# Mutating a minibinder against an Imm51 family immunity protein

The target, an Imm51 family immunity protein from Streptomycetaceae: MSTQDLAPFLLQGIEFDPGHSLLLTEWSELMPVIEAAGPEGNGYTWEGVARLLVVRHLPDVADQLEHDSESGMFAVYSSYSSNREVLEALGALMRDLYRSPERLGVLLASVDPDFSDD

The starting design, a 73-residue helical minibinder: MSLKELEKRAKKVKDKIVKDSPLLRALFMNLFRAAVRAYKEANGGPTYFSEEEADAIIDVAIELYKIYKKRQQ

Here is the predicted structure of the unmutated complex.
Amino acid sequence: MSTQDLAPFLLQGIEFDPGHSLLLTEWSELMPVIEAAGPEGNGYTWEGVARLLVVRHLPDVADQLEHDSESGMFAVYSSYSSNREVLEALGALMRDLYRSPERLGVLLASVDPDFSDD
Amino acid sequence: MSLKELEKRAKKVKDKIVKDSPLLRALFMNLFRAAVRAYKEANGGPTYFSEEEADAIIDVAIELYKIYKKRQQ
């Protein structure tokens, strides 16, 4: 359990291994905002948000993150044990958007494409 | 096989044996990554894996998953 409150995002680890994953499995309360902005609103939508936030706020560590999302789950993990703090920083940024639906909607509607939403 | 190929194989195993919650699917993959890390640390950091090595690593992940799933029940 991290010392930061990242809810509803979860920071999951395994006791004997230093690696961690940042996860989100529920966002139904935001679906009206997400659908209005255009994206399908699955785990890959949140992965797109994460990739944008990394480019904007955490660019030096992008190579340390690997994405593992599914349609029902946003997931990203750290390639190095010492980078739990990167996942916490990303989680805080994503949490703030989750808690700010108007900001999320504006972000999704204005996405400069690396081509498209997932 | 490369690490990417090993990961694809692990994801297929995940799809066959972990069908319920997304969190359990994430747990399996974290255990798989832990097994890969332990193997690499013990063997000089290989980037290529034989069929036998891949099977062994995935078997470890499966056994760890069974242990962890029991603890949650």

The site spans strands and loops of the target, mixing hydrophobic side chains (Ile14, Phe16, Met73) with acidic ones (Asp17, Asp68, Glu70). The binder meets it mainly through helix 2, with helices 1 and 3 also in contact. All structures and outcomes here are computed predictions, not experimental results.

Each mutant changes the binder and is compared with the best version so far, the working design.

## Tyrosine in place of Pro22

How is this mutant expected to bind? Likely better than the starting design. Proline, early in helix 2, rests against the target's Met73. Tyrosine keeps that contact, reaches target Glu70 and Gly72, and hydrogen-bonds to the Gly72 backbone. Covering more of this loop probably explains the gain, and Tyr22 is carried forward.

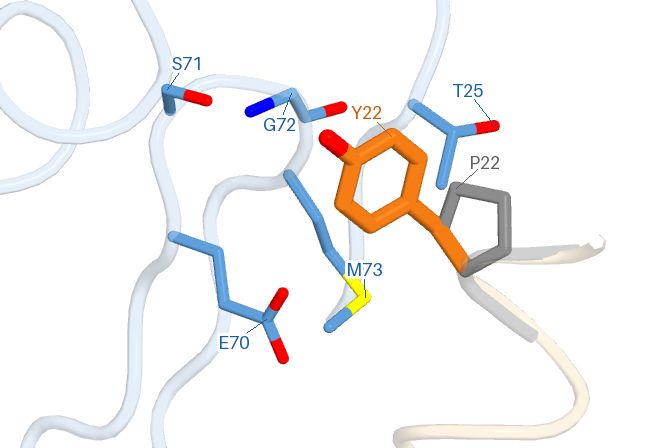
Tyrosine (orange) in place of Pro22 (gray), with target residues in blue, including Glu70, Gly72 and Met73. Dashes in these pictures mark polar contacts in a single prediction; the text goes by what most predictions agree on, which may be fewer bonds.

## Aspartate, leucine and serine in place of Glu7, Ala26 and Ala34

Is this mutant worth pursuing? No, it is predicted to bind far worse. Asp7, on helix 1, leaves a negative charge near target Glu66. On helix 2, Ser34 loses target Phe16, while Leu26 reaches the target's Ala75 as well as its Leu23 and Met73. Leucine may crowd a space suited to alanine, but the three effects cannot be separated.

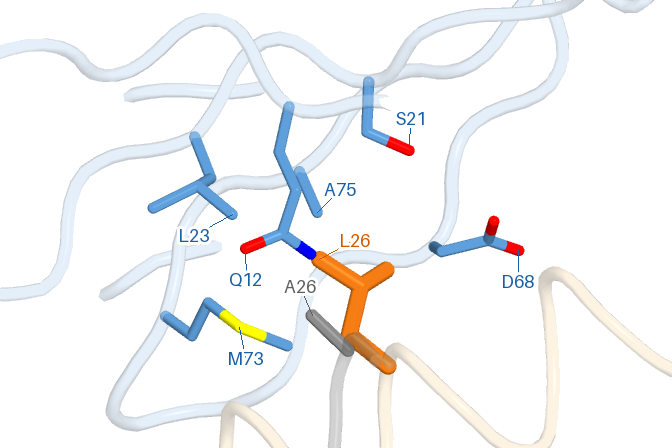
Leucine in place of Ala26, near target Leu23, Met73 and Ala75.

## Methionine in place of Arg25

Does this mutation help or hurt? It hurts predicted binding. Arg25, on helix 2, forms a salt bridge with target Glu70. Methionine is also long and flexible, but it is uncharged and only grazes the glutamate, suggesting that the charge matters.

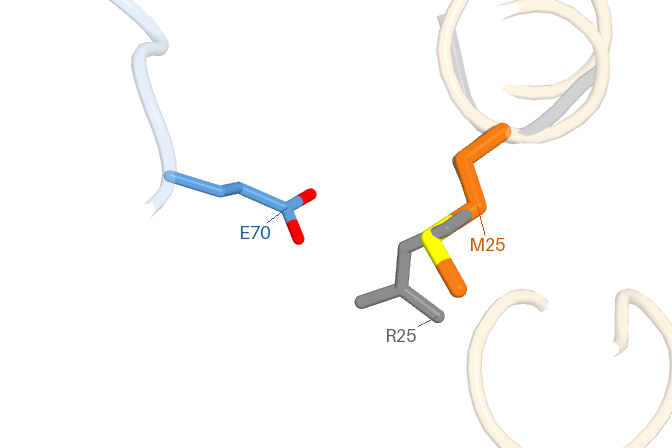
Methionine in place of Arg25, beside target Glu70.

## Isoleucine in place of Leu64

How does this helix 3 mutation alter the interaction? The modelled interaction is essentially unaltered. Both isomers lie against target Phe16, which seems to accept either shape. The working design keeps leucine.

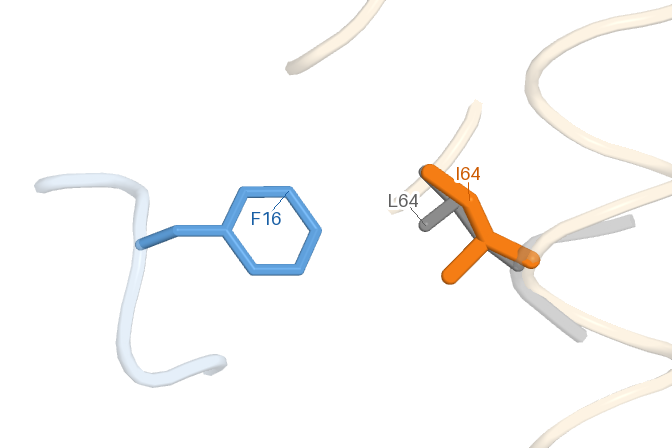
Isoleucine in place of Leu64, beside target Phe16.

## Tyrosine in place of Arg25

What is expected of a ring at this position? Binding is likely much impaired. Tyrosine lies against target Glu70 but cannot reproduce arginine's salt bridge. Contact alone appears to be a poor substitute for an opposite charge.

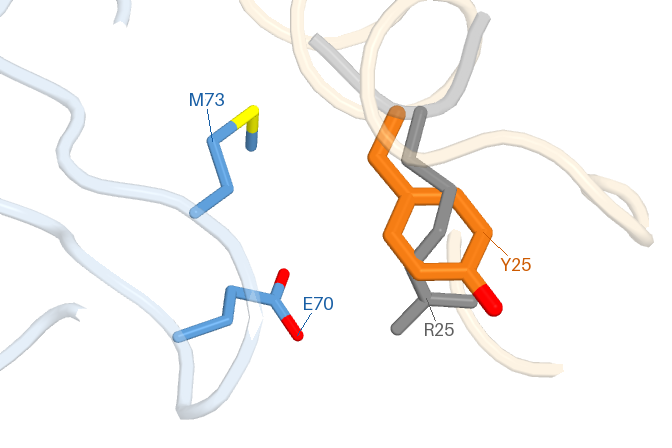
Tyrosine in place of Arg25, near target Glu70 and Met73.

## Phenylalanine, isoleucine and asparagine in place of Arg25, Leu27 and Arg37

Are these helix 2 mutations worth keeping? No, predicted binding is far weaker. Ile27 settles against target Gln12 and Ile14, and Asn37 hydrogen-bonds to target Ser79, but the arginines' salt bridges to target Glu70 and Asp17 are gone. Those losses plausibly outweigh the new contacts.

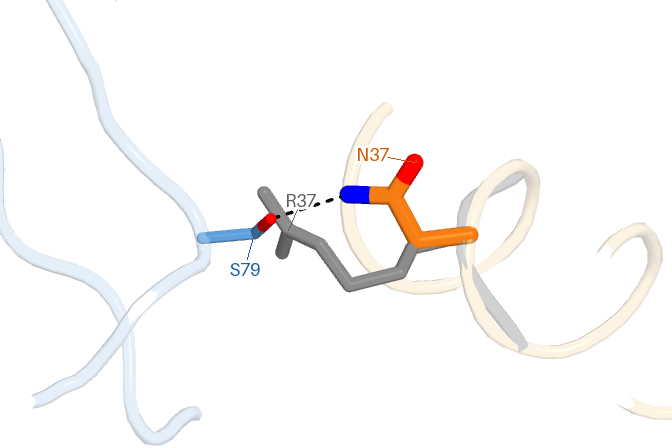
Asparagine in place of Arg37, near target Ser79, with the old binder laid onto the new pose.

## Methionine in place of Arg37

Does methionine help or hurt here? It is predicted to hurt. Arg37 pairs with the target's Asp17, touches its Pro18 and hydrogen-bonds to its Tyr77. Methionine finds no lasting contact, so arginine's charged tip probably secures this end of helix 2.

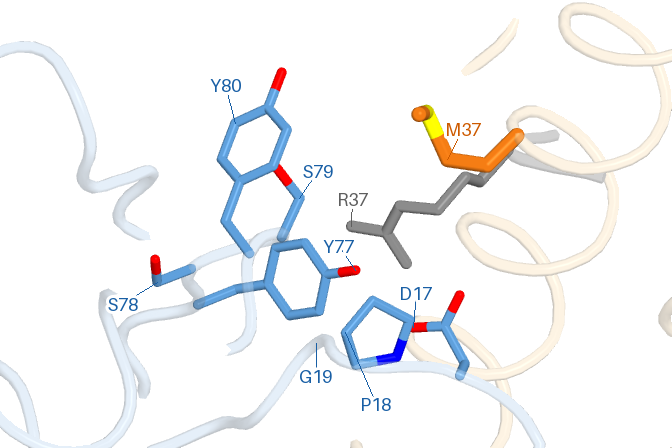
Methionine in place of Arg37, with target Asp17, Pro18 and Tyr77.

## Tyrosine in place of Ala34

What does this mutation do to the interaction? The computed interaction is diminished. Tyrosine adds target Ile14 to alanine's contacts with target Phe16 and Asp17, but the binder's Tyr22 and Asn30 lose hydrogen bonds. The ring may disturb how helix 2 sits, though the same bonds vanish harmlessly with isoleucine in place of Leu64.

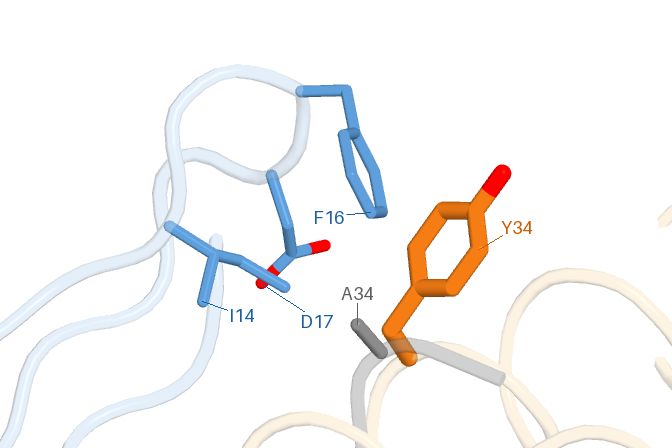
Tyrosine in place of Ala34, near target Ile14, Phe16 and Asp17.

## Phenylalanine, tyrosine and isoleucine in place of Met29, Asn30 and Arg37

How should this mutant compare with the working design? It is expected to bind far worse. It cannot be placed reliably on the target, so its contacts are unknown. Possible causes include the added bulk and the removal of Arg37's charge.

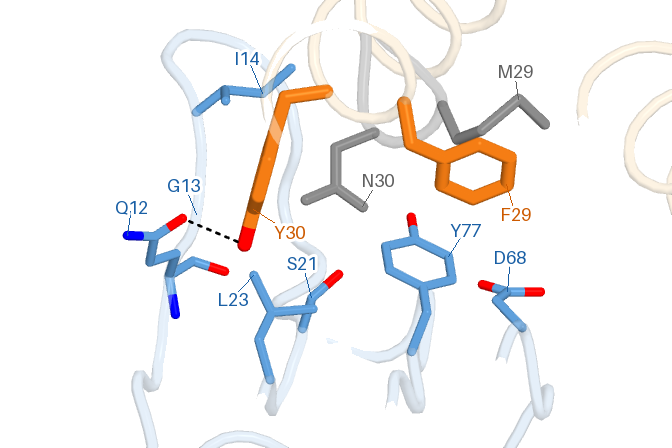
Tyrosine and phenylalanine in place of Asn30 and Met29, with target Gln12, Ser21 and Asp68.

## Arginine, proline and glutamate in place of Lys11, Tyr22 and Leu23

Is this combination worth pursuing? No, its modelled binding is weaker. Arg11 preserves helix 1's salt bridge to target Asp68, and Glu23 adds a hydrogen bond to target Thr25. Proline, however, gives up tyrosine's contacts with target Glu70 and Gly72. Undoing that earlier gain could account for the decline.

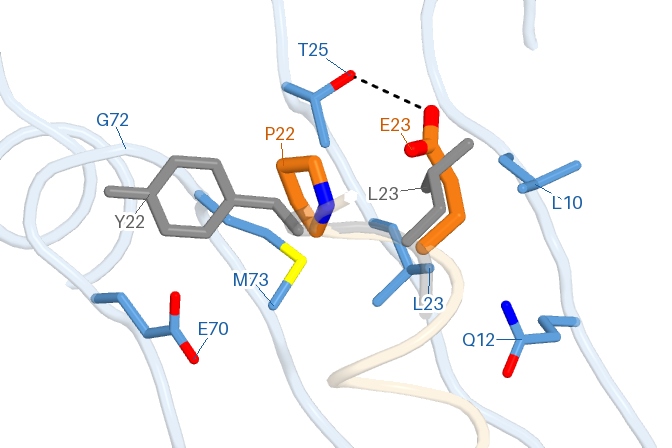
Proline and glutamate in place of the binder's Tyr22 and Leu23, near target Thr25, Gly72 and Met73.

## Leucine in place of Tyr68

Does this helix 3 mutation help or hurt? Neither, by prediction. Tyrosine touches the target's Ile14 and Phe16 and hydrogen-bonds to its Glu15, whereas leucine merely brushes Phe16. Those contacts seem dispensable, but with nothing gained, Tyr68 stays.

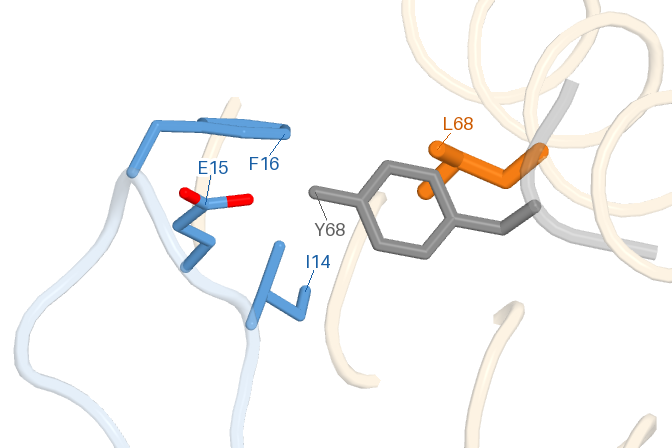
Leucine in place of Tyr68, near target Ile14, Glu15 and Phe16.

## Tyrosines in place of Leu27 and Arg33, glutamine in place of Arg37

How do these mutations change the interaction? It is predicted to be greatly diminished. Tyr27 meets target Ile14, and Tyr33 meets target Glu66 and Tyr77, while Gln37 hardly reaches target Ser79. The salt bridges to target Asp68 and Asp17 both disappear, which probably costs more than the rings return.

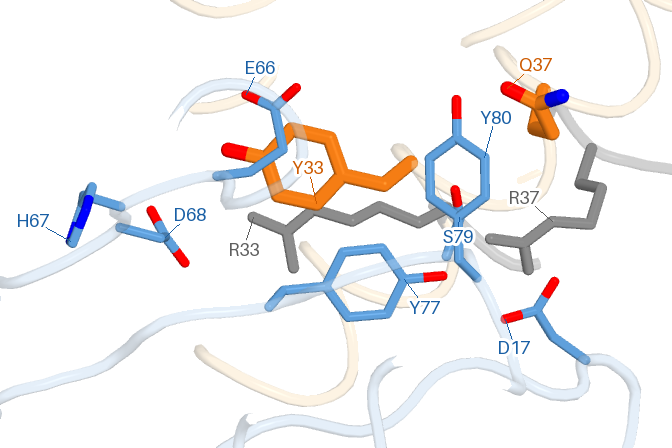
Glutamine and tyrosine in place of Arg37 and Arg33, with target Asp17, Asp68 and Tyr77.

## Tyrosine in place of Leu31

What is the expected effect on binding? It is likely improved. Leu31, midway along helix 2, touches only target Ile14 in the working design, while tyrosine spans Ile14 and Phe16. A broad ring seems to suit this hydrophobic patch. The binder's Arg33 and Arg37 also gain contact with target Tyr80, though its Ala34 and Tyr68 let go of Phe16. Tyr31 joins the working design.

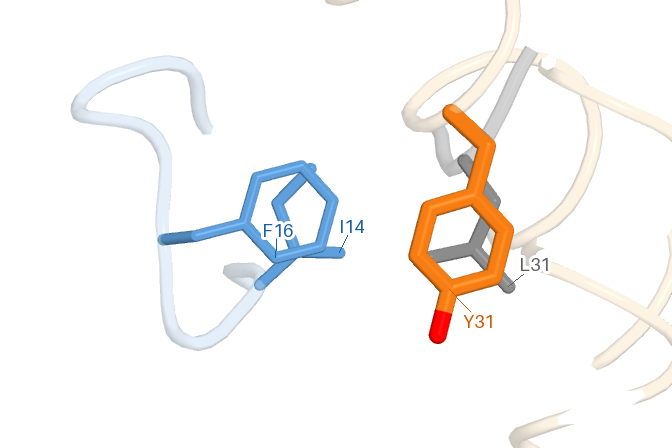
Tyrosine in place of Leu31, beside target Ile14 and Phe16.

## Leucine in place of Asn30

Is this mutant worth taking further? Not for predicted binding, which is about the same. With Tyr31 present, Asn30 only skims the target. Leucine fits against the target's Gln12, Gly13, Ile14, His20 and Tyr77, but helix 1 loses its contacts with target Tyr80, perhaps cancelling the benefit. The working design is unchanged.

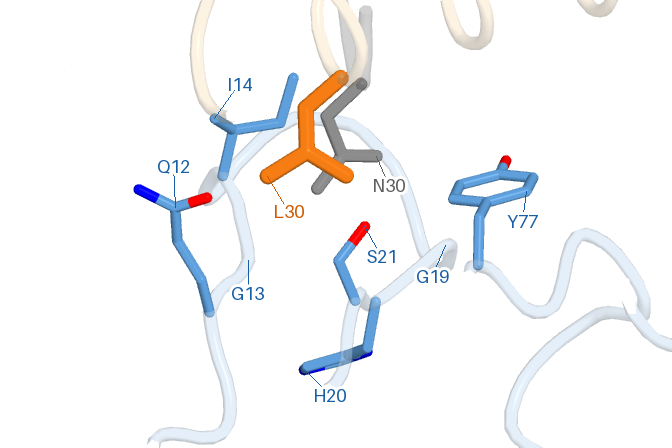
Leucine in place of Asn30, near target Gln12, Ile14, His20 and Tyr77.

## Phenylalanine, isoleucine and methionine in place of Tyr22, Phe32 and Arg37

Do these mutations help or hurt? They hurt computed binding badly. Phe22 keeps tyrosine's loop contacts, Ile32 loses a glancing contact with target Tyr80, and Met37 touches the target's Pro18 and Ser79 without pairing with its Asp17. The missing salt bridge is a likely contributor, though it may not explain the whole drop.

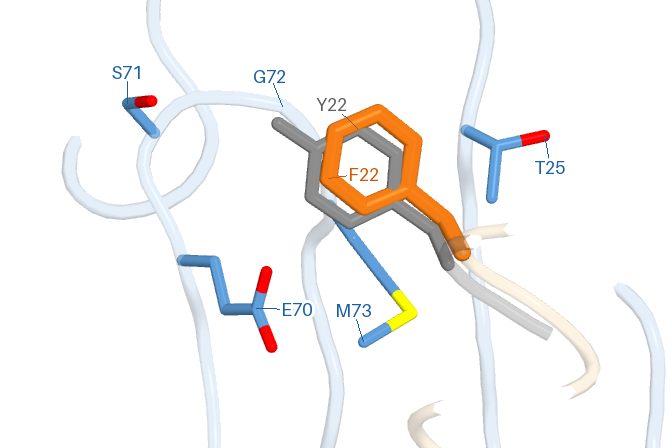
Phenylalanine in place of Tyr22, near target Glu70, Gly72 and Met73.

## Glutamate, leucine and arginine in place of Lys8, Asn30 and Glu63

How does this combination alter the interaction? The predicted interaction is enhanced, and all three mutations are kept. Leu30 nestles among the target's Gln12, Gly13, Ile14, His20, Ser21 and Tyr77, and this time helix 1 holds on to target Tyr80. Positions 8 (helix 1) and 63 (helix 3) make no stable target contact before or after. Since leucine alone makes little difference, the gain belongs to the combination, and the contacts do not fully explain it.

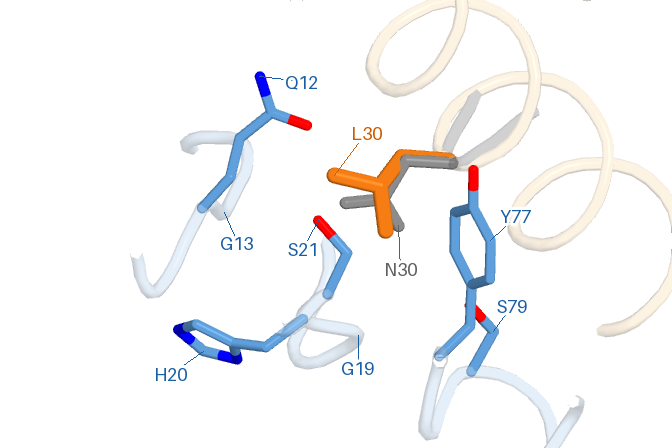
Leucine in place of Asn30, near target Gln12, His20, Ser21 and Tyr77.

## Valine in place of Leu30

How is valine expected to compare? Binding is likely impaired. Of leucine's target neighbours, the shorter side chain retains only Ile14. Lost packing may matter, but loosely fitting asparagine matches leucine in the earlier comparison, so valine's branching near the backbone, awkward in a helix, may also contribute.

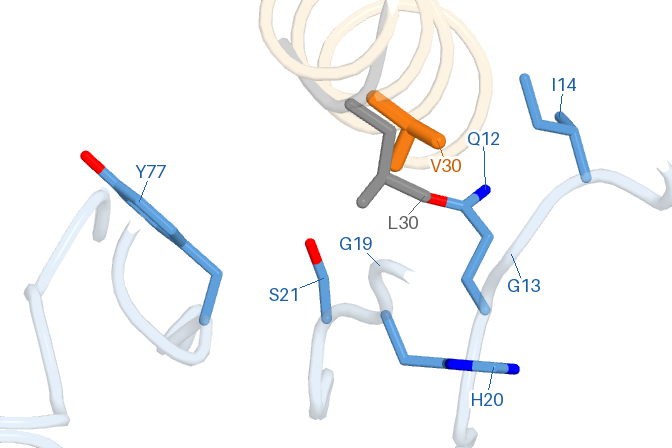
Valine in place of Leu30, with target Ile14, His20, Ser21 and Tyr77.

## Tyrosine in place of Arg25, in the updated working design

Is this mutation worth pursuing in its new setting? No, it is predicted to bind far worse. Tyrosine scarcely meets target Glu70, and the salt bridge is lost. The gains elsewhere apparently do not replace that charge pair.

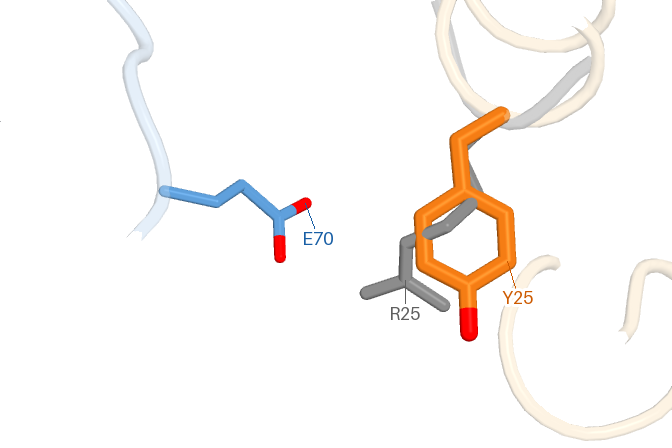
Tyrosine in place of Arg25, beside target Glu70.

## The final design

The best design overall: MSLKELEERAKKVKDKIVKDSYLLRALFMLYFRAAVRAYKEANGGPTYFSEEEADAIIDVAIRLYKIYKKRQQ

It carries tyrosines in place of Pro22 and Leu31, leucine in place of Asn30, glutamate in place of Lys8 and arginine in place of Glu63. It is predicted to bind far better than the start, with a confidently modelled interface.

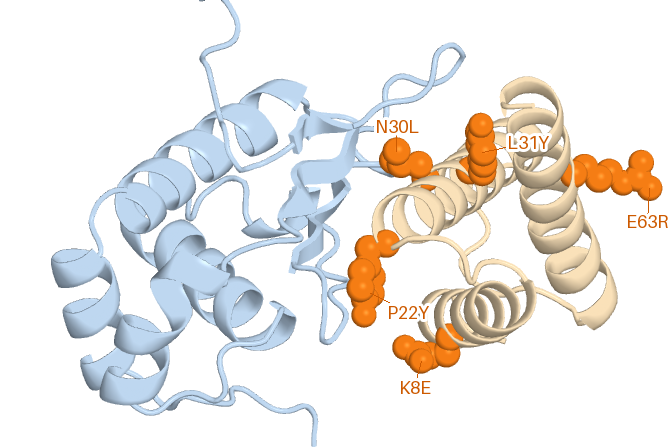
The final complex, with the target pale blue, the binder pale orange and the mutated side chains as orange spheres.

## What this target wants

The predictions favor positive charges facing the target's acidic loops. Binder Arg25 and Arg37, paired with target Glu70 and Asp17, have the clearest support, since replacing either alone weakens predicted binding. The binder's Lys11, Lys14 and Arg33 also form salt bridges, though none is tested alone.

They also favor tyrosine at binder position 22, against the target's Met73 loop, and at 31, against its Ile14 and Phe16. Leucine beats valine at 30, but improves on asparagine only alongside Glu8 and Arg63. Helix 3 looks more forgiving, accepting isoleucine at 64 or leucine at 68.

The changes to avoid are uncharged replacements for the interface arginines and a bulky ring at binder position 34. Alanine also looks the safer choice at 26, on weaker evidence.